User: The target is a Glomeraceae Crinkler effector protein N-terminal domain-containing protein: MSTVGMPIRLWCLVRGCSSAFKVVIGDGNDIDDLKEAISNKLPNDVKAIQLVLWRVNIDQSQIKATSIDDILNDEDKLEISGLTIGEAFPSIEGNNVRVIVEVPVFAEQPSASGK

The starting antibody Fv is: VH: QVQLQQSDAELVKPGASVKISCKASGYTFTVFDIHWVKQKPEQGLEWIGYINPNDGDTKYNEKFKGKATLTADKSSSTAYMQLNSLTSEDSAVYFCKMYPFDYWGQGTTLTVSS VL: DIVMTQSQKFMSTSLGNRVSVTCKASQNVHKNLAWFQQKPGQSPKTLIYSASIRLSGVPDRFTGSGSGTDFTLTINNVQSEDLAEYFCQQDLRQQFTFGGGTKLEIK

Where do they meet?

Reply: VH covers the target's Val14 to Phe21 stretch and the Pro43 loop, while VL reaches Val105 and Phe106. Antibody residues are marked VH or VL, unmarked ones are the target's, and numbering is sequential along each chain. All structures and outcomes here are computed, not measured. Each step modifies the best design so far, the template.

User: VH Phe32 rests against Val14, Cys17, Leu42 and Pro43, and VH Asp33 hydrogen-bonds to Ser18 and Ser19. Following VH F32V + VH D33E, how does binding compare with the template's?

Reply: It is predicted to be worse, with no reliable pose. Valine may underfill the hydrophobic patch, or glutamate overreach the serines.

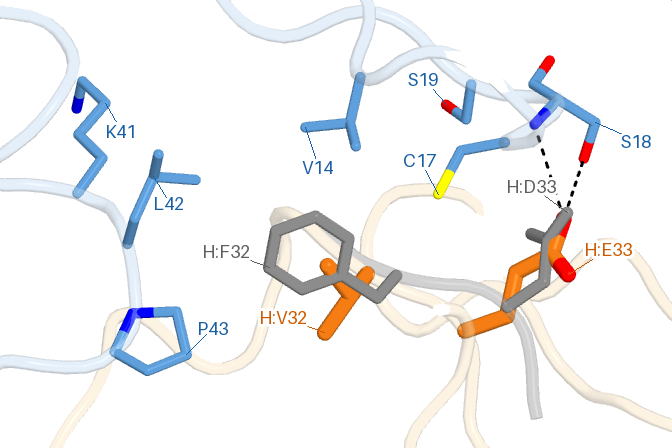
VH F32V + VH D33E near Cys17, Ser18 and Pro43, with old side chains gray, new ones orange and target residues blue. Throughout, dashed lines are the polar contacts of just the one model drawn; the discussion ignores those that don't recur across predictions.

User: VH Asp33 bonds to those serines, VH Tyr99 lies against Gly16, and VL Asn32 grazes Asp69. Would VH D33L + VH Y99R + VL N32R disrupt binding?

Reply: Yes, predicted binding is severely disrupted, and the placement is uncertain. Leucine cannot make aspartate's side-chain hydrogen bonds, though either arginine could also be responsible.

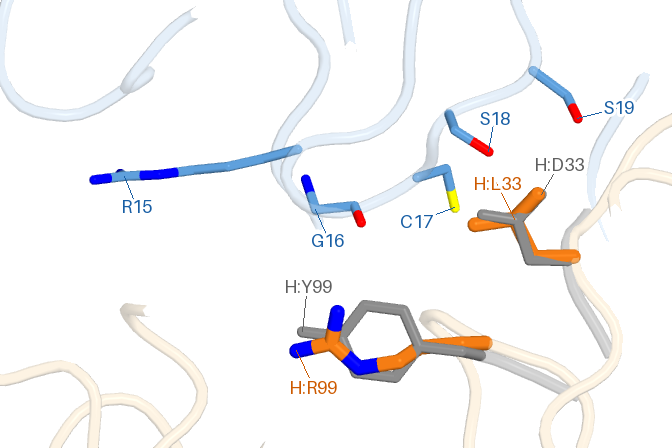
VH D33L + VH Y99R near Gly16, Ser18 and Ser19, overlaid on the template's pose.

User: VH Tyr50 just brushes Ser18 and Lys64. Would the VH Y50R variant bind weaker or stronger?

Reply: Much weaker, the prediction says. No dependable pose emerges, but a positive charge near Lys64 may be unwelcome.

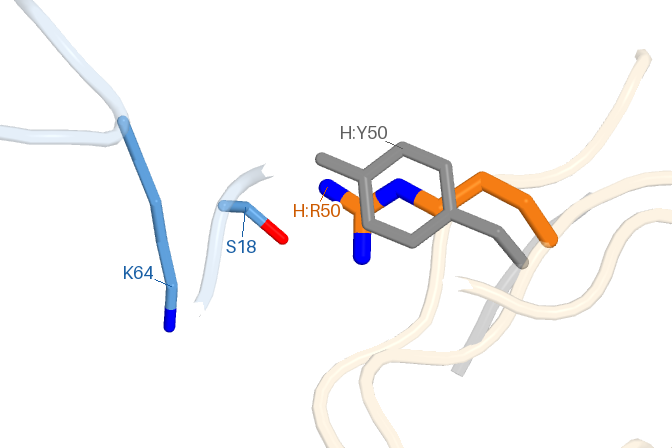
VH Y50R beside Ser18 and Lys64.

User: VH Phe101 contacts Pro43, Val46, Val103 and Phe106, VL Ser56 skims Ala107 and Glu108, and VL Leu92 has no stable contact. Does VH F101L + VL S56I + VL L92Y leave the target bound more firmly?

Reply: Yes, more firmly in the model, and this becomes the template. VH Leu101 keeps Pro43 and Val103, while VL Tyr92 grazes Ser67. VL Ile56 lies against Val105 and Phe106, with a backbone hydrogen bond to the latter. Its branched hydrocarbon plausibly suits this nonpolar loop, but the step does not separate the substitutions.

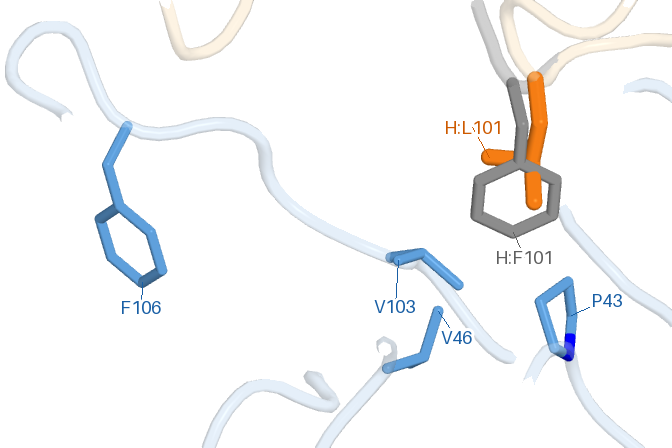
VH F101L among Pro43, Val46, Val103 and Phe106.

User: VH Phe32 occupies the patch around Val14 and Leu42, and VH Asp57 forms a salt bridge with Lys64. Does VH F32W + VH D57E reduce affinity?

Reply: Yes, predicted affinity falls sharply, without a trustworthy pose. Both substitutions keep their general chemistry but add size, so either may spoil a close fit.

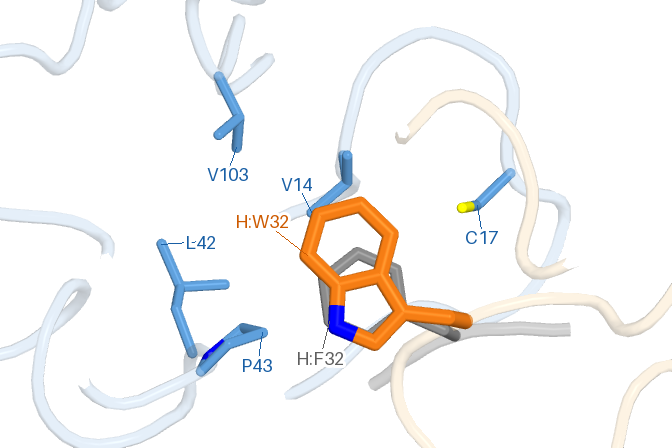
VH F32W among Val14, Cys17, Leu42 and Pro43.

User: VL Leu55 now only brushes Phe106. What consequence does VL L55A have?

Reply: Modelled binding becomes much stronger, making this the template. VL Ala55 nestles against Val105 and Ala107. Val105 also gains contacts with VH Leu101 and VL Thr46, and a backbone hydrogen bond with VL Ile56. The smaller side chain probably lets the target loop settle closer to both chains.

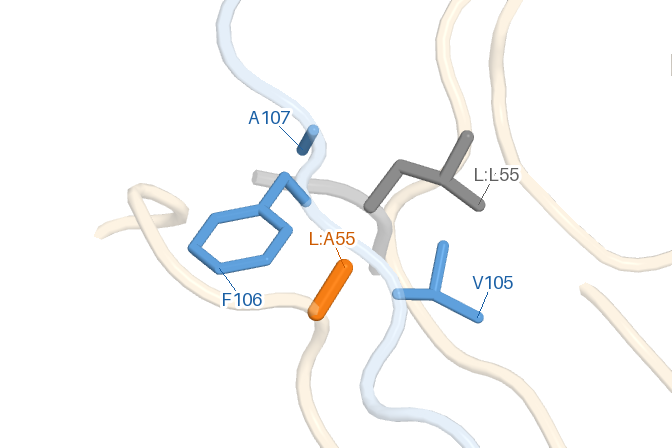
VL L55A beside Val105, Phe106 and Ala107.

User: VL Ile56 contacts Pro104 and Phe106 and pairs backbones with Val105 and Ala107. VL Tyr92 grazes Asp70, and VL Gln94 touches Lys64. After VL I56S + VL Y92L + VL Q94P, how does binding compare?

Reply: It is predicted to be far worse. VL Ser56 keeps the backbone bonds and Phe106 but loses Pro104, and neither other new residue holds a contact. VH Leu101 also leaves Val105. Reduced nonpolar packing or a proline-constrained CDR-L3 could be the cause.

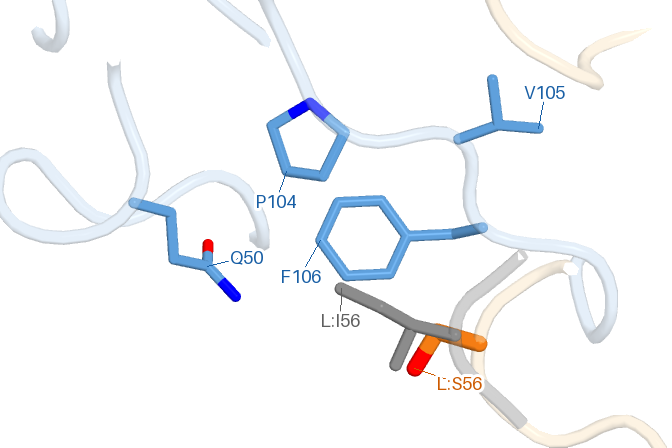
VL I56S beside Pro104, Val105 and Phe106.

User: VH Pro53 makes no lasting contact. Would VH P53T disrupt binding?

Reply: No, computed binding looks about the same, so the template stays. VH Thr53 grazes Ser19, and VL Gln94 gains a hydrogen bond to the Cys17 backbone. The position seems peripheral enough to accept either residue.

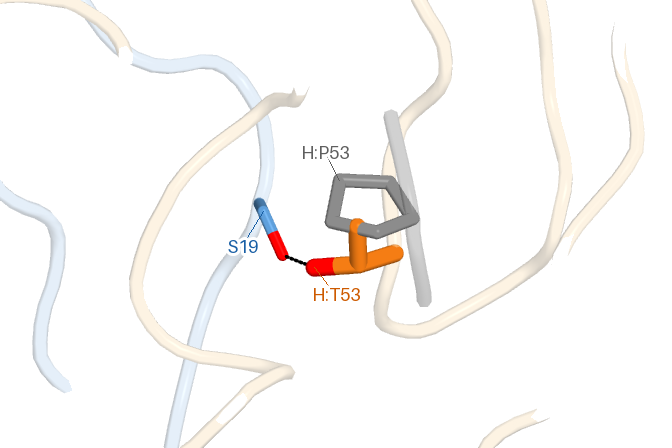
VH P53T near Ser19.

User: VH Val31 contacts Phe21, VH Asp102 skims Val105 through Ala107, and VL Asn32 brushes Asp69. Would VH V31I + VH D102V + VL N32K bind weaker or stronger?

Reply: Weaker is the expectation, despite new contacts. VH Ile31 adds Lys41 and Leu42, and VH Val102 meets Phe106, Glu108 and Gln109. VL Lys32 forms a salt bridge with Asp69 but approaches Arg15. That repulsion, or VH Thr28 losing Lys41, may outweigh the gains.

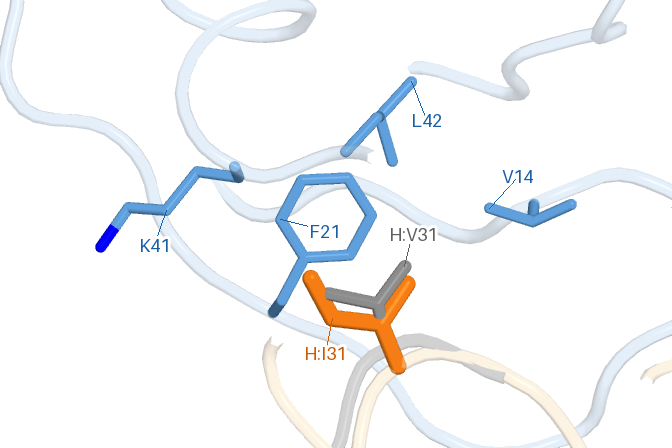
VH V31I among Val14, Phe21, Lys41 and Leu42.

User: VH Asp102 lightly touches Val105 through Ala107, as VL Tyr92 does Asp70. I'm curious whether VH D102L + VL Y92N holds the target more firmly.

Reply: No, less firmly, as modelled. VH Leu102 rests on Phe106 and Ala107, but VL Asn92 has no stable partner and VH Leu101 loses Val105. The added packing may shift the target loop unfavorably, or the tyrosine may be missed.

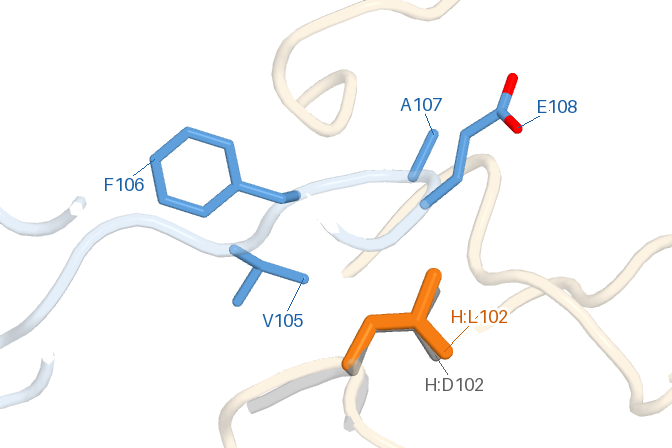
VH D102L beside Val105, Phe106 and Ala107.

User: VH Thr28 lies against Lys41 and shares a backbone hydrogen bond with it, while VL Asp91 has no regular contact. Does VH T28N + VL D91S reduce affinity?

Reply: No, predicted affinity increases, and both substitutions join the template. VH Asn28 hydrogen-bonds to the Lys41 backbone, VH Met98 regains contact with Pro43, and VL Ser91 stays out of contact. An amide may suit that backbone, though removing the charge at VL position 91 could help indirectly.

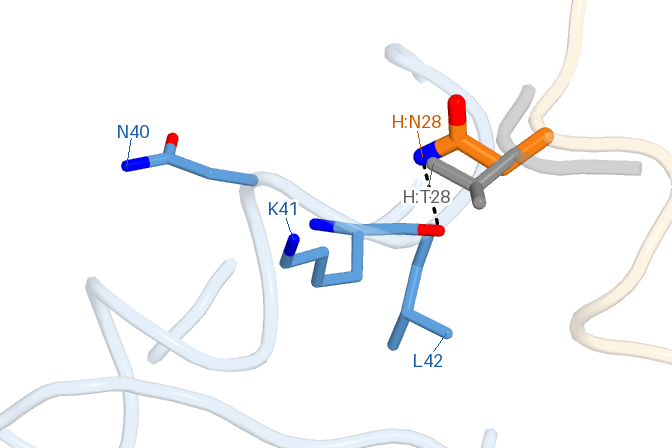
VH T28N beside Asn40, Lys41 and Leu42.

User: The backbone of VH Thr58 hydrogen-bonds to Lys64. What does VH T58G do to binding?

Reply: Predicted binding is essentially unchanged, and the template stays. VH Gly58 only grazes Lys64, but VH Tyr50 now leans on that lysine and VH Asn52 gains a hydrogen bond to Ser18, perhaps compensating.

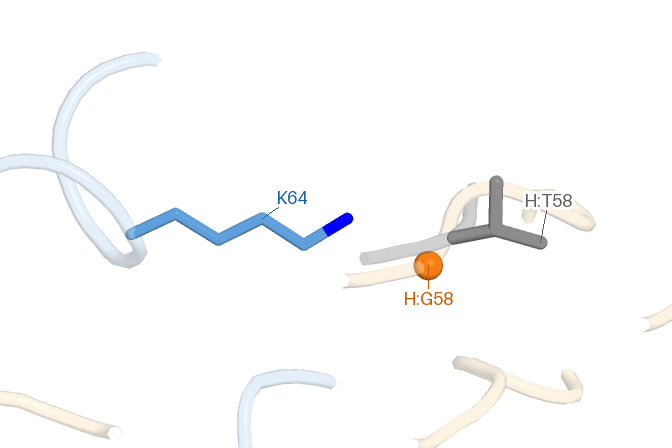
VH T58G near Lys64.

User: VH Asp33 touches Cys17 and hydrogen-bonds to the backbone and side chain of Ser18. Following VH D33Y, how does the binder compare?

Reply: It is predicted to bind far worse. VH Tyr33 keeps the same contacts, so these do not explain the drop. Its bulk may displace neighbors: VH Asn52 loses its Ser18 backbone bond and its packing against Ser19, and VH Asn28 loses its Lys41 bond. New salt bridges elsewhere apparently fail to compensate.

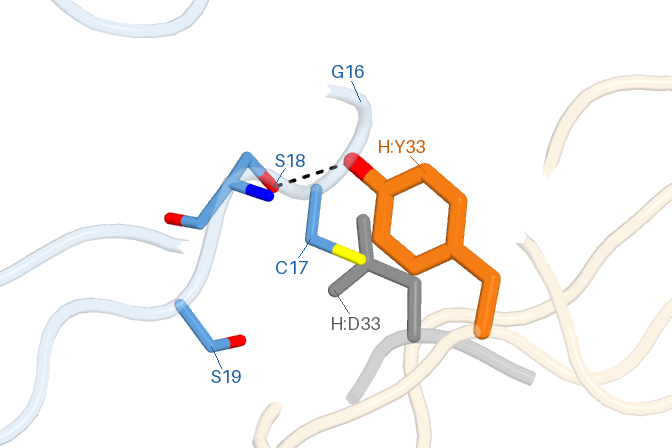
VH D33Y beside Gly16 through Ser19.

User: VH Asp102 skims Val105 through Ala107 and Gln109. VL Ile56 contacts Phe106 and bonds to the backbone on either side of it. Would VH D102E + VL I56V disrupt binding?

Reply: Yes, computed binding weakens. VL Val56 preserves those interactions, while VH Glu102 meets Val105 and VH Leu101 loses it. The VH Asn28 bond to Lys41 also goes. The longer acid may intrude on nonpolar packing, although the smaller valine could contribute.

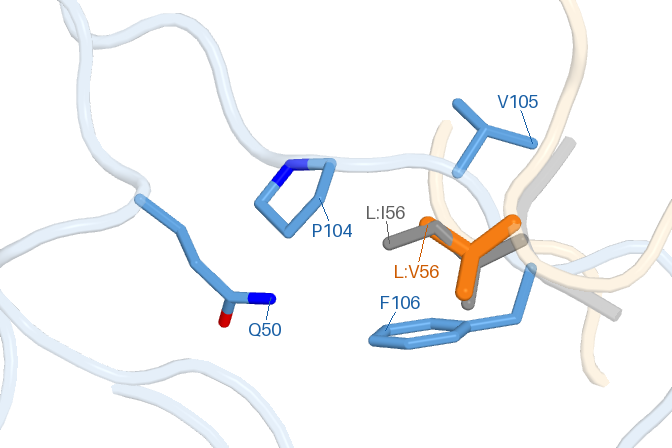
VL I56V near Pro104, Val105 and Phe106.

User: VH Asp57 pairs with Lys64, VL Ile56 holds Val105 through Ala107, and VL Gln95 has no stable contact. Would VH D57S + VL I56S + VL Q95P bind weaker or stronger?

Reply: Far weaker, by prediction. VH Ser57 touches and hydrogen-bonds to Lys64 but cannot pair charges with it. VL Ser56 keeps the loop contacts, VL Pro95 makes none, and VH Leu101 again loses Val105. The missing salt bridge, the smaller polar residue at VL position 56 and proline's rigidity are all plausible causes.

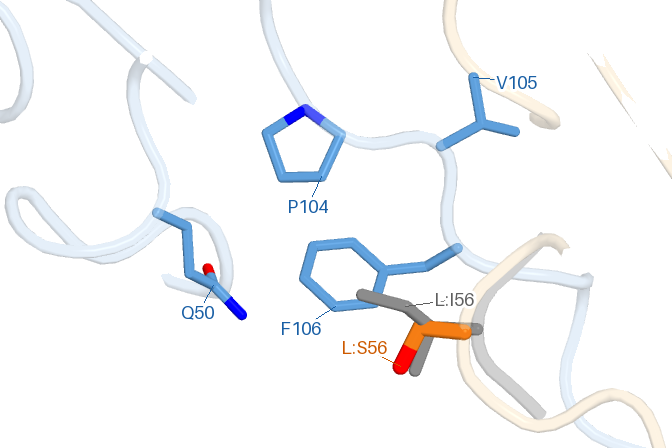
VL I56S near Gln50 and Pro104 through Phe106.

User: Which design is best overall?

Reply: The one carrying VH T28N + VH F101L + VL L55A + VL S56I + VL D91S + VL L92Y, predicted to bind far better than the start: VH: QVQLQQSDAELVKPGASVKISCKASGYNFTVFDIHWVKQKPEQGLEWIGYINPNDGDTKYNEKFKGKATLTADKSSSTAYMQLNSLTSEDSAVYFCKMYPLDYWGQGTTLTVSS VL: DIVMTQSQKFMSTSLGNRVSVTCKASQNVHKNLAWFQQKPGQSPKTLIYSASIRAIGVPDRFTGSGSGTDFTLTINNVQSEDLAEYFCQQSYRQQFTFGGGTKLEIK

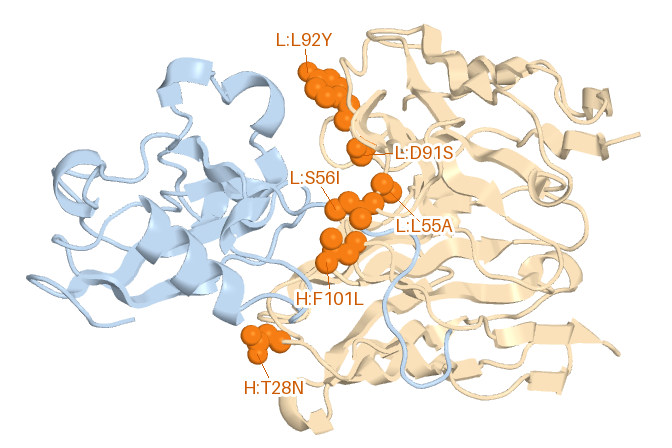
The final complex, target pale blue and binder pale orange, with side chains that differ from the start as orange spheres.

User: What does this target want from a binder?

Reply: The predictions favor a close nonpolar fit around Val105 through Ala107. The clearest evidence is for a small side chain, alanine, at VL position 55. VL Ile56 and VH Leu101 complete that surface, though their benefit appears only in combination.

The favored design also keeps aromatic VH Phe32 against Val14, Cys17, Leu42 and Pro43, compact polar VH Asp33 and VH Asn52 at Ser18 and Ser19, and acidic VH Asp57 opposite Lys64. VH Asn28 bonds to the Lys41 backbone, and VL Tyr92 to Asp70.

The predictions argue against tyrosine at VH position 33 and arginine at VH position 50. Less directly, combined substitutions discourage resizing VH Phe32, replacing VH Asp57, VH Asp102 or VL Ile56, and adding proline to CDR-L3. Extra contacts alone are a poor guide, since several variants gain some yet fare worse while losing the contact between VH Leu101 and Val105.